The target is an Hpt domain-containing protein from Gammaproteobacteria, possibly a single domain of the full protein.

Target sequence: MSVIDQEHAISLLGGHEVIYKKILQKFIDSVDAGSYSFTANDVNGDFDAVARIIHSVKGVSENVGAMKVKELAVVLDQQAKDHLTNDIISGIDGYNAAMAEACNEIRQILSL

Starting nanobody, numbered sequentially like the target: EVQLVESGGGLVQAGGSLRLSCVASGIMSEDNIYAWYRQPPGNERDWVATIFEQERYAADSVKGRFTVSRDNAKNTLYLQMNSLEPEDTATYYCWDVFDFIWGQGTLVTVSS

Here is the predicted structure of the unmutated complex.
């Protein structure tokens, strides 16, 4: 099973692979900028910012085809809506691992 | 955060024309990818058209009848719909593809 479901993601874009690769590059740039990173301290200190990051990742992960990241983001998003701070914190390591795996495959797709 | 607001929907006779607008609250960028989707009553959201830089793509079902365009000075995305058919009846959404931001939709009803 591919870490990145390219077929699904490309279908959302009308089948246009060139556009898909542009989305992948923007995603990698955003990850490198720290746009999708948060810590336990962030959850306890700036909860609303963490909730916004999680919500964004839920959408962006589907666009790039990172469906494992998407599944984790869906769970985290619900936990954020329910203000389940400890559950979010417990999920950070799994989230980071799934994100790193997705980024690694995306870099290979882009020949980076 | 960028918001997208669609307008221009309404009731139109088959064979007629409508132009939909989607106004962004932030600056539209040539580097971003914008799309139109539609959701017919009781059905899933379907891709209609995409614009990226100077490239425009349209679904086969609307090719030749619908044209996507944008005016960056007005931060507005357009969908020109000609030769409308009852099957075009749907709620039309604009989408900032990378940022995963959807508008709230504008209803188009095409009567026979």
């Amino acid at each position: 099973m591919s870490v990145i479901d390219q077929e699904h993601a490309i279908s959302l874009l009308g089948g246009h692979e060139v556009i898909y690769k542009k989305i992948l590059q923007k995603f990698i740039d955003s990850v490198d900028a720290g746009s999708y990173s948060f810590t336990a301290n962030d959850v306890n200190g700036d909860f609303d910012a963490v909730a916004r990051i999680i919500h964004s990742v839920k959408g962006v992960s589907e666009n790039v085809g990172a469906m494992k990241v998407k599944e984790l983001a869906v769970v985290l998003d619900q936990q954020a809506k329910d203000h389940l701070t400890n559950d979010i914190i417990s999920g950070i390591d799994g989230y980071n691992a799934a994100m790193a795996e997705a980024c690694n495959e995306i870099r290979q797709i882009l020949s980076l | 955060e960028v918001q997208l607001v669609e307008s221009g929907g309404g009731l139109v006779q088959a064979g007629g024309s409508l132009r939909l607008s989607c106004v962004a609250s932030g600056i539209m960028s040539e580097d971003n990818i914008y799309a139109w989707y539609r959701q017919p009553p009781g059905n899933e959201r379907d891709w209609v058209a995409t614009i990226f830089e100077q490239e425009r793509y349209a679904a086969d079902s609307v090719k030749g009848r619908f044209t996507v365009s944008r005016d960056n000075a007005k931060n507005t995305l357009y969908l020109q719909m000609n030769s409308l058919e009852p099957e075009d009846t749907a709620t039309y959404y604009c989408w900032d593809v990378f940022d995963f931001i959807w508008g709230q939709g504008t209803l188009v009803t095409v009567s026979s």

All structures and binding outcomes here were computed with a structure prediction model, and none was measured experimentally.

Trial 1 made two mutations in the starting nanobody, N32T in CDR1 and Y57S in CDR2. N32 had grazed the target's K26, while Y57 had rested against its H16 and I19. Predicted binding was weaker, and the starting design remained the baseline. The variant could not be placed reliably on the target. Serine lacks a ring to cover H16 and I19, a plausible cause, though the mutations were not tested apart.

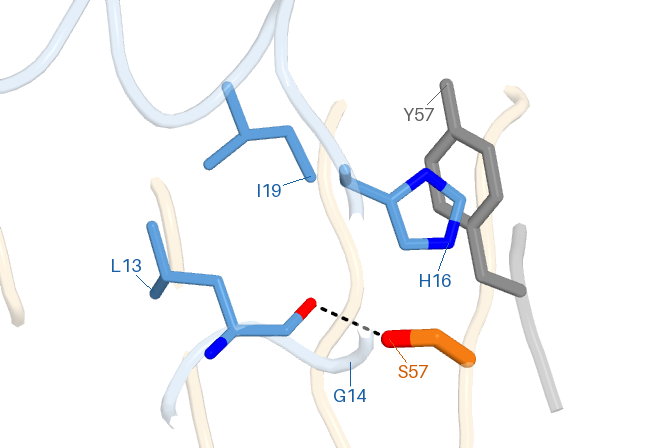
Y57S near target residues L13, G14, H16 and I19, with the old side chain in gray, the new one in orange and the target's residues in blue. The close-ups each come from a single predicted structure, whose polar contacts are dashed; the discussion ignores those that don't recur across predictions.

Trial 2 combined A58Y in CDR2 with F100E in CDR3. A58 had made no lasting contact, and F100 had lain against the target's G59 and N63. Predicted affinity rose, and both mutations entered the baseline. Y58 also found no regular partner, but E100 stayed against G59 and hydrogen-bonded to N63, while the nanobody's D31 gained a salt bridge to the target's K26. A polar side chain may suit the amide of N63 better than a phenyl ring, although a contribution from A58Y cannot be excluded.

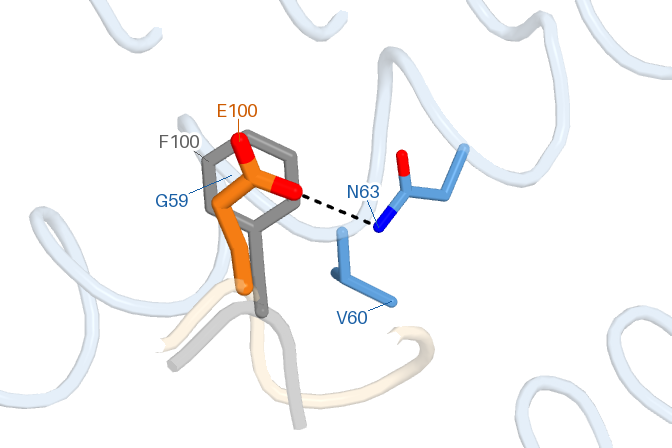
F100E beside target residues G59, V60 and N63.

Trial 3 paired F52W in CDR2 with F98L in CDR3. F52 had leaned on the target's K22, and F98 had sat among its helical residues I23, K26, F27 and V60. Predicted affinity fell, so the baseline was kept. W52 still met K22, but L98 reached only I23 and K26, and the D31 salt bridge disappeared. Leucine was probably too small to fill this largely hydrophobic pocket.

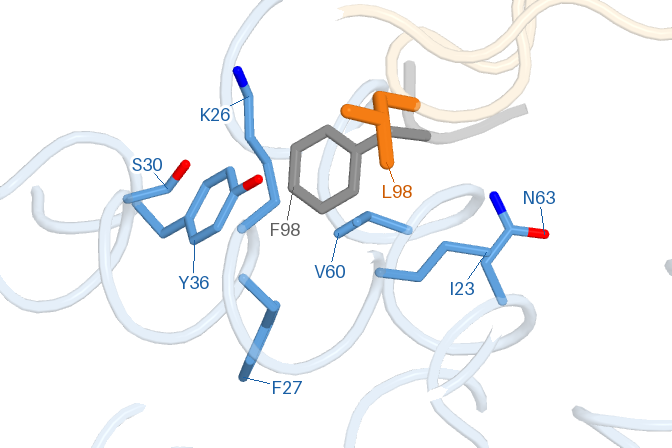
F98L with target residues I23, K26, F27, S30, Y36, V60 and N63.

Trial 4 changed two CDR2 residues through E53S and Y57F. E53 had only brushed the target's K22, whereas Y57 had covered its H16 and I19. The pair weakened predicted binding and was dropped. No dependable binding pose emerged, leaving no contacts to explain the result. Phenylalanine keeps the ring, so the tyrosine hydroxyl may matter, but losing the negative charge near K22 could also have been responsible.

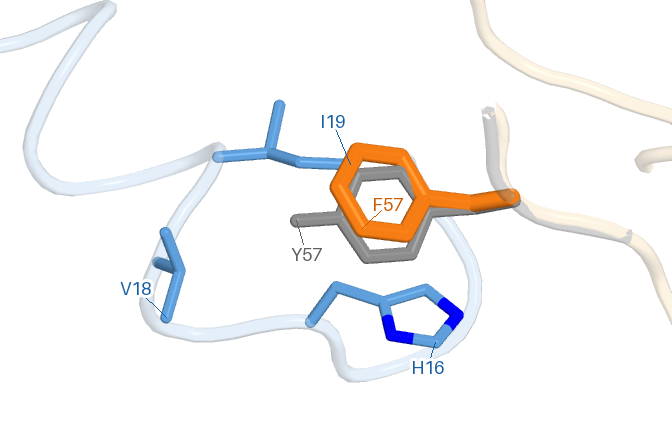
Y57F with target residues H16, V18 and I19, the variant being overlaid on the earlier design's pose.

Trial 5 introduced F98Y and E100N, both in CDR3. F98 had occupied the target's pocket of I23, K26, F27 and V60, and E100 had touched its G59 and hydrogen-bonded to N63. Predicted binding was stronger, and this variant became the baseline. Y98 kept the pocket contacts and added a hydrogen bond to the target's Y36. N100 lay against G59 and N63 and hydrogen-bonded to the G59 backbone. The nanobody's E1 also bonded to the target's H55, while the D31 salt bridge was lost. Either mutation could have helped: tyrosine adds a polar anchor without giving up the ring, and asparagine, unlike glutamate, can donate a hydrogen bond.

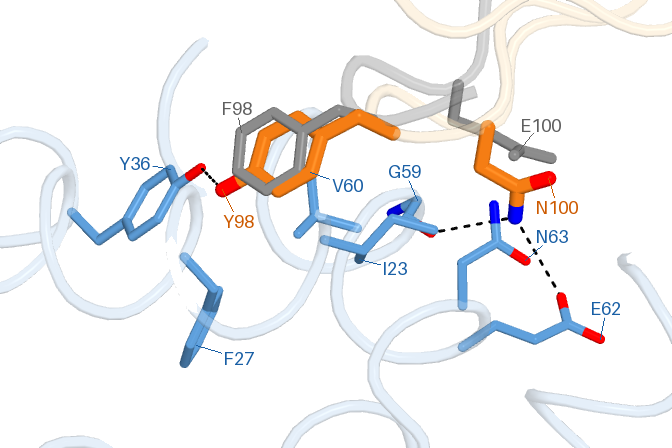
F98Y and E100N among target residues I23, F27, Y36, G59, V60, E62 and N63.

Trial 6 placed charges in CDR2 with F52E and Y57R. F52 had been in contact with the target's I19 and K22, and Y57 with its H16 and I19. Predicted affinity fell, and neither mutation was retained. E52 formed a salt bridge with K22 but left I19, and R57 merely skimmed V18 and I19. An exposed ion pair probably could not make up for removing the aromatic cover from I19.

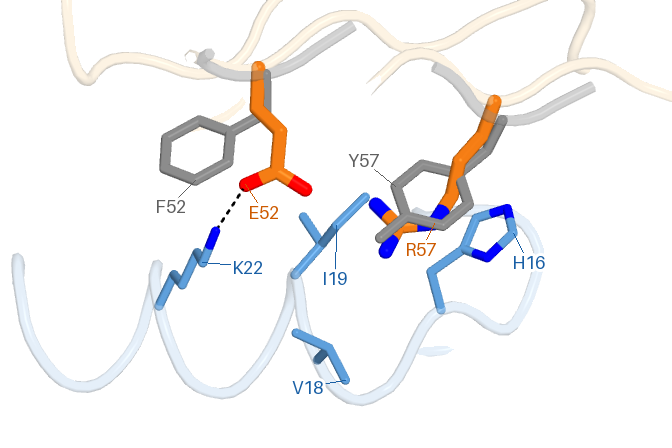
Y57R and F52E with target residues H16, V18, I19 and K22.

Trial 7 combined Y57R with Y98L. Y57 had rested on the target's H16 and I19, while Y98 had filled the pocket and bonded to the target's Y36. Predicted binding was much weaker, and the baseline stood. R57 touched only H16, and L98 only K22 and I23. The nanobody also lost the hydrogen bonds from E1 and N100, along with the contact between its framework W47 and the target's H16. Removing both tyrosines seems to have loosened the wider interface.

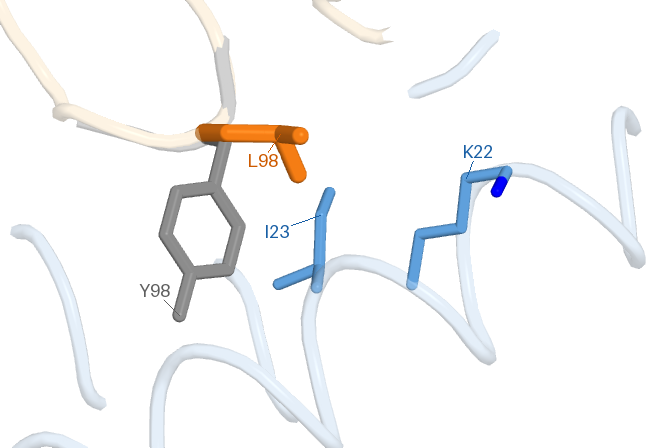
Y98L with target residues K22 and I23, the old binder being overlaid on the new pose.

Trial 8 tested E30D in CDR1 together with Y57R. E30 had had no consistent partner, and Y57 had lain over the target's H16 and I19. The variant was set aside because predicted affinity fell. Neither D30 nor R57 held a contact, and the E1 hydrogen bond was lost. Since position 30 stayed off the interface, the missing ring at 57 was the likelier cause.

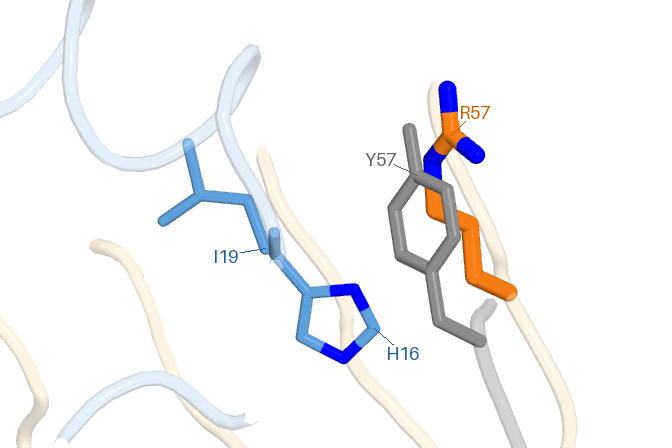
Y57R with target residues H16 and I19.

Trial 9 made the neighboring CDR3 mutations V97I and Y98L. V97 had touched the target's L13 and hydrogen-bonded through its own backbone to N63, and Y98 had spanned the pocket to the target's Y36. Predicted affinity fell sharply, leaving the baseline unchanged. I97 met I23 instead of its former partners, and L98 kept only I23 and K26. The nanobody's I33 left I23, and the E1 and N100 hydrogen bonds went too. A bulkier residue beside an underfilled pocket may have shifted the loop.

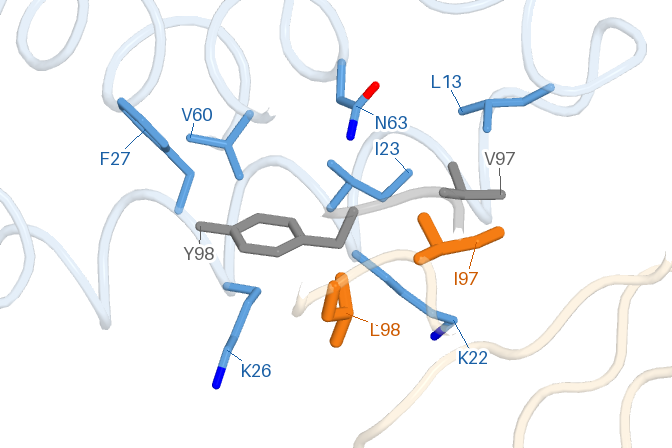
Y98L and V97I with target residues L13, K22, I23, K26, F27, V60 and N63.

Trial 10 paired N32T in CDR1 with D99E in CDR3. N32 had lightly touched the target's K26, and D99 its G59 and V60. Predicted binding was stronger, and both mutations were carried into the baseline. T32 made no persistent contact, the longer E99 grazed S56 as well as G59 and V60, and the E1 hydrogen bond disappeared. These marginal changes do not explain the gain. The tolerance of T32 here did, however, point toward Y57S as the problem in trial 1.

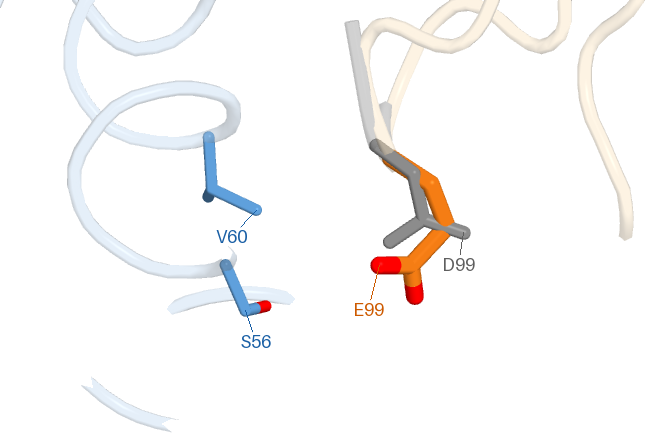
D99E near target residues S56 and V60.

Trial 11 combined F52E with Y98L. F52 had lain against the target's I19 and K22, and Y98 against its I23, K26, F27 and V60, with a hydrogen bond to Y36. Predicted binding weakened greatly, and the baseline was retained. E52 formed a salt bridge with K22, while L98 touched K22, I23 and K26. Elsewhere, the nanobody's E99 paired with K26, N100 bonded to N63 and W95 reached L13, but I33, Y57 and V97 lost contacts with the target's I23, I19 and L13, respectively. The added polar bonds apparently could not replace the lost hydrophobic packing.

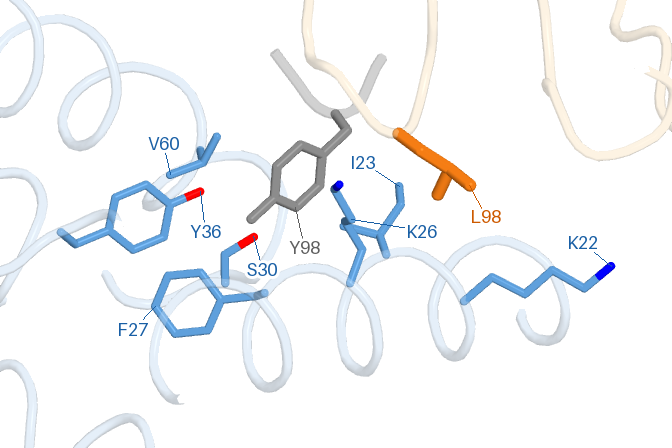
Y98L with target residues K22, I23, K26, F27, S30, Y36 and V60.

Trial 12 applied Y57R and Y98L to the updated baseline, where Y57 had still covered the target's H16 and I19 and Y98 had still filled the pocket. Predicted affinity dropped steeply, and both mutations were discarded. R57 touched H16 and hydrogen-bonded to it but missed I19. L98 met K22, I23 and K26 without reaching the target's F27, V60 or Y36, and N100 lost its bond to the G59 backbone. Bonding to histidine did not seem to compensate for the missing rings.

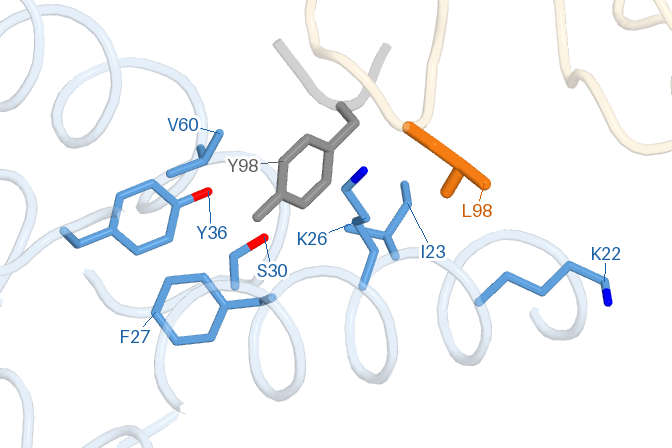
Y98L amid target residues K22, I23, K26, F27, S30, Y36 and V60.

Trial 13 paired E53A in CDR2 with Y98L. E53 had no regular contact in this baseline, while Y98 had occupied the pocket and bonded to the target's Y36. The result was far weaker predicted binding, so the baseline held. A53 stayed clear of the target, and L98 touched only I23 and K26. The nanobody's W95 gained L13 and E99 formed a salt bridge with K26, but I33 lost I23. With position 53 off the interface, the loss most likely came from Y98L.

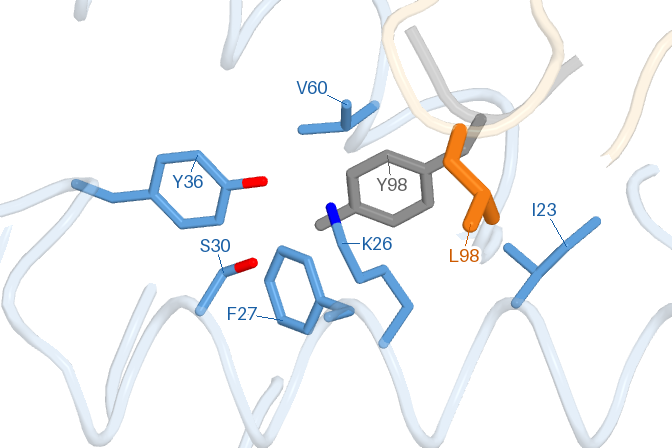
Y98L beside target residues I23, K26, F27, S30, Y36 and V60.

Trial 14 introduced Y98P and N100S in CDR3. Y98 had reached across the pocket to the target's Y36, and N100 had lain against its G59 and N63, bonding to the G59 backbone. Predicted affinity fell, and the variant was not kept. P98 touched only K26, and S100 met G59 and V60 without a hydrogen bond. The nanobody's D31 gained a salt bridge and a backbone hydrogen bond to K26, and I33 reached K22. These CDR1 contacts may have cushioned the loss, but apparently did not offset the vacated pocket and the missing G59 bond.

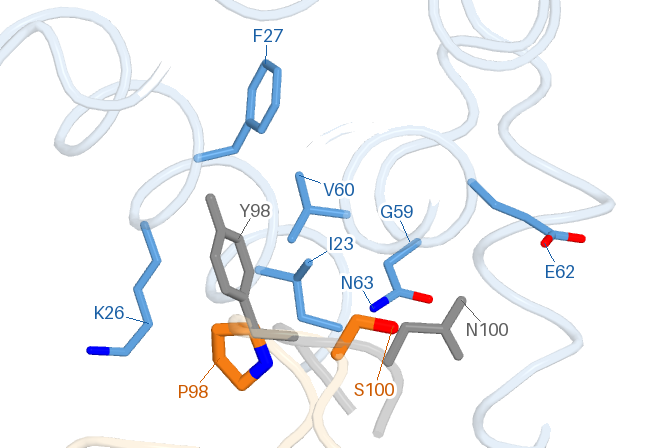
Y98P and N100S with target residues I23, K26, F27, G59, V60, E62 and N63.

Trial 15 combined Y57S with N100Q. Y57 had rested on the target's H16 and I19, and N100 had sat by its G59 and N63, bonded to the G59 backbone. Predicted binding was much weaker, and the baseline stayed. The model could not settle on a trustworthy pose. Serine removes the ring at 57, and glutamine's extra length might misplace the amide at 100, but their effects could not be separated.

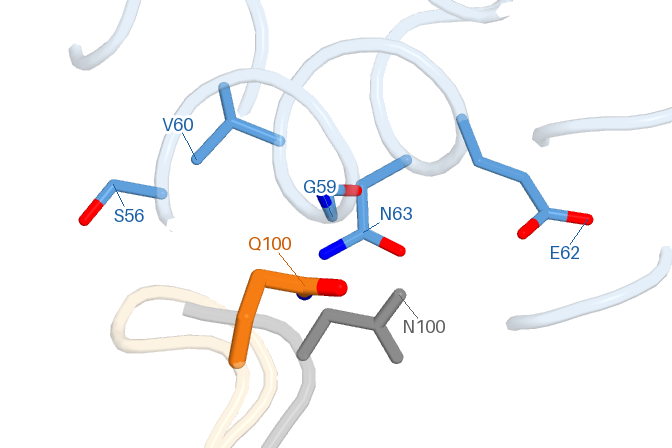
N100Q near target residues S56, G59, V60, E62 and N63.

Trial 16 tested S29T in CDR1 with F52E. S29 had made no sustained contact, and F52 had touched the target's I19 and K22. Predicted affinity declined, so neither mutation went forward. T29 remained unengaged, and E52 again formed a salt bridge with K22 while giving up I19. The target's L13 gained contact with the nanobody's W95 but lost W47 and V97. This suggested that hydrophobic contact is worth more at position 52 than a complementary charge.

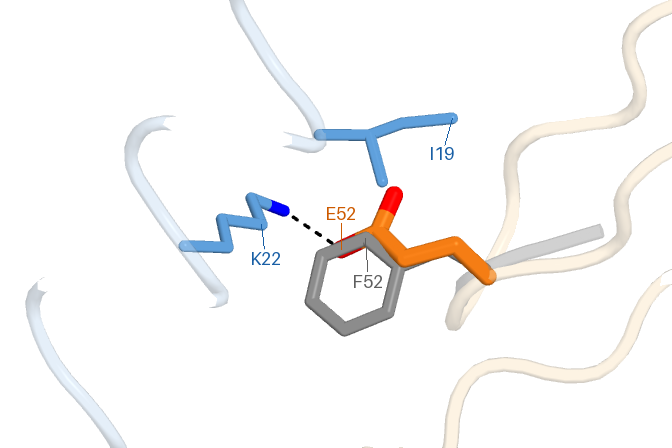
F52E with target residues I19 and K22.

Trial 17 brought F52E and Y57R together on the current baseline. Both original rings had touched the target's I19, with F52 also meeting K22 and Y57 meeting H16. Predicted binding weakened, and the baseline was unchanged. E52 kept only a salt bridge to K22, and R57 only a contact with H16. The nanobody's I33 lost I23 and W47 lost L13, although W95 gained L13. Both charged side chains abandoned I19, which probably accounted for much of the loss.

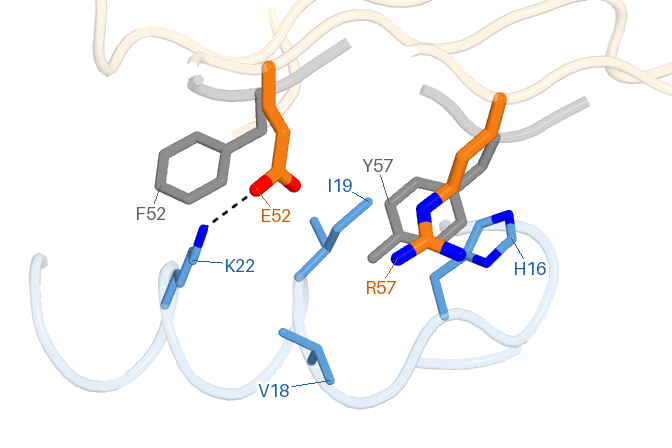
Y57R and F52E beside target residues H16, V18, I19 and K22.

Trial 18 made Q54G and Y57R in CDR2. Q54 had no stable partner, and Y57 had lain against the target's H16 and I19. A large fall in predicted affinity left the baseline in place. G54 made no lasting contact, and R57 reached only H16. The nanobody's F52 also slipped off I19, and W95 replaced W47 against the target's L13. Glycine may have made the loop more flexible, compounding the loss of the tyrosine.

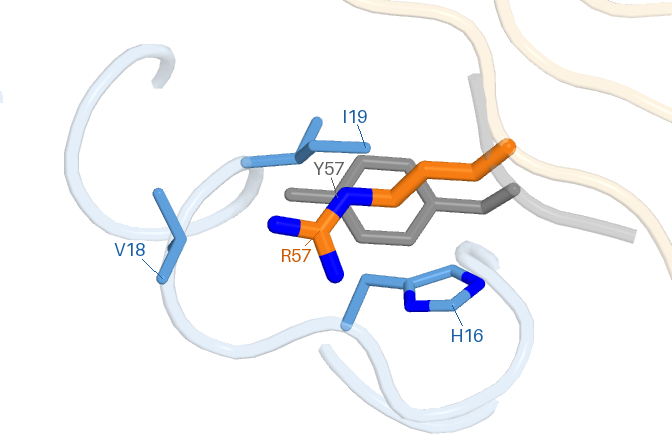
Y57R with target residues H16, V18 and I19.

Trial 19 introduced W95L and N100L in CDR3. W95 had pressed against the target's L12 and N63, and N100 had touched its G59 and N63 and bonded to the G59 backbone. Predicted binding was far weaker, and the mutations were dropped. The complex could not be modelled with confidence. Leucine offers neither tryptophan's broad surface nor asparagine's hydrogen-bonding amide, so either change could have been responsible.

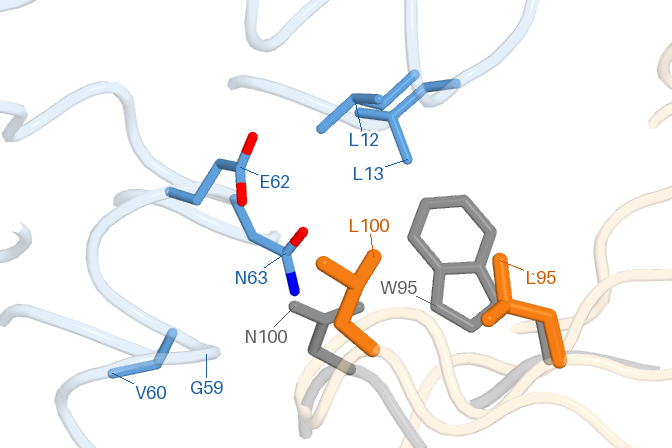
N100L and W95L with target residues L12, L13, G59, V60, E62 and N63.

The best design overall came from trial 10 and differed from the start by N32T, A58Y, F98Y, D99E and F100N. Its predicted binding was much stronger than the starting nanobody's, and its interface was modelled with moderate confidence.

Final sequence: EVQLVESGGGLVQAGGSLRLSCVASGIMSEDTIYAWYRQPPGNERDWVATIFEQERYYADSVKGRFTVSRDNAKNTLYLQMNSLEPEDTATYYCWDVYENIWGQGTLVTVSS

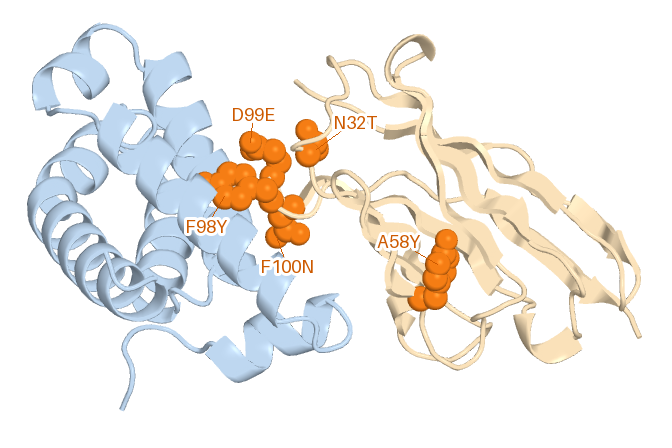
The whole final complex, with the target in pale blue, the nanobody in pale orange and the side chains that differ from the start as orange spheres.

The predictions favored aromatic side chains over this target's hydrophobic helix surfaces, supported by well-placed hydrogen bonds. Nanobody position 98 did best with tyrosine, which filled the target's pocket of I23, K26, F27 and V60 and bonded to its Y36. In CDR2, the preferred residues were phenylalanine at 52 and tyrosine at 57, together covering the target's H16, I19 and K22. Position 100 favored asparagine, short and polar, against the target's G59 and N63.

The rest of the modelled interface came from nanobody residues that were rarely or never varied. W95 and V97 lay against the target's L12 and L13, respectively, and both met N63. I33 covered I19 and I23, while in the framework W47 touched L13, G14 and H16, and Y37 bonded to the L12 backbone. The predictions argued against smaller aliphatic residues at 98, charged residues at 52 or 57, and any exchange of a packed ring for a salt bridge to the target's K22 or K26. Because mutations always came in pairs, the preferences seen repeatedly at 52, 57 and 98 were the best supported.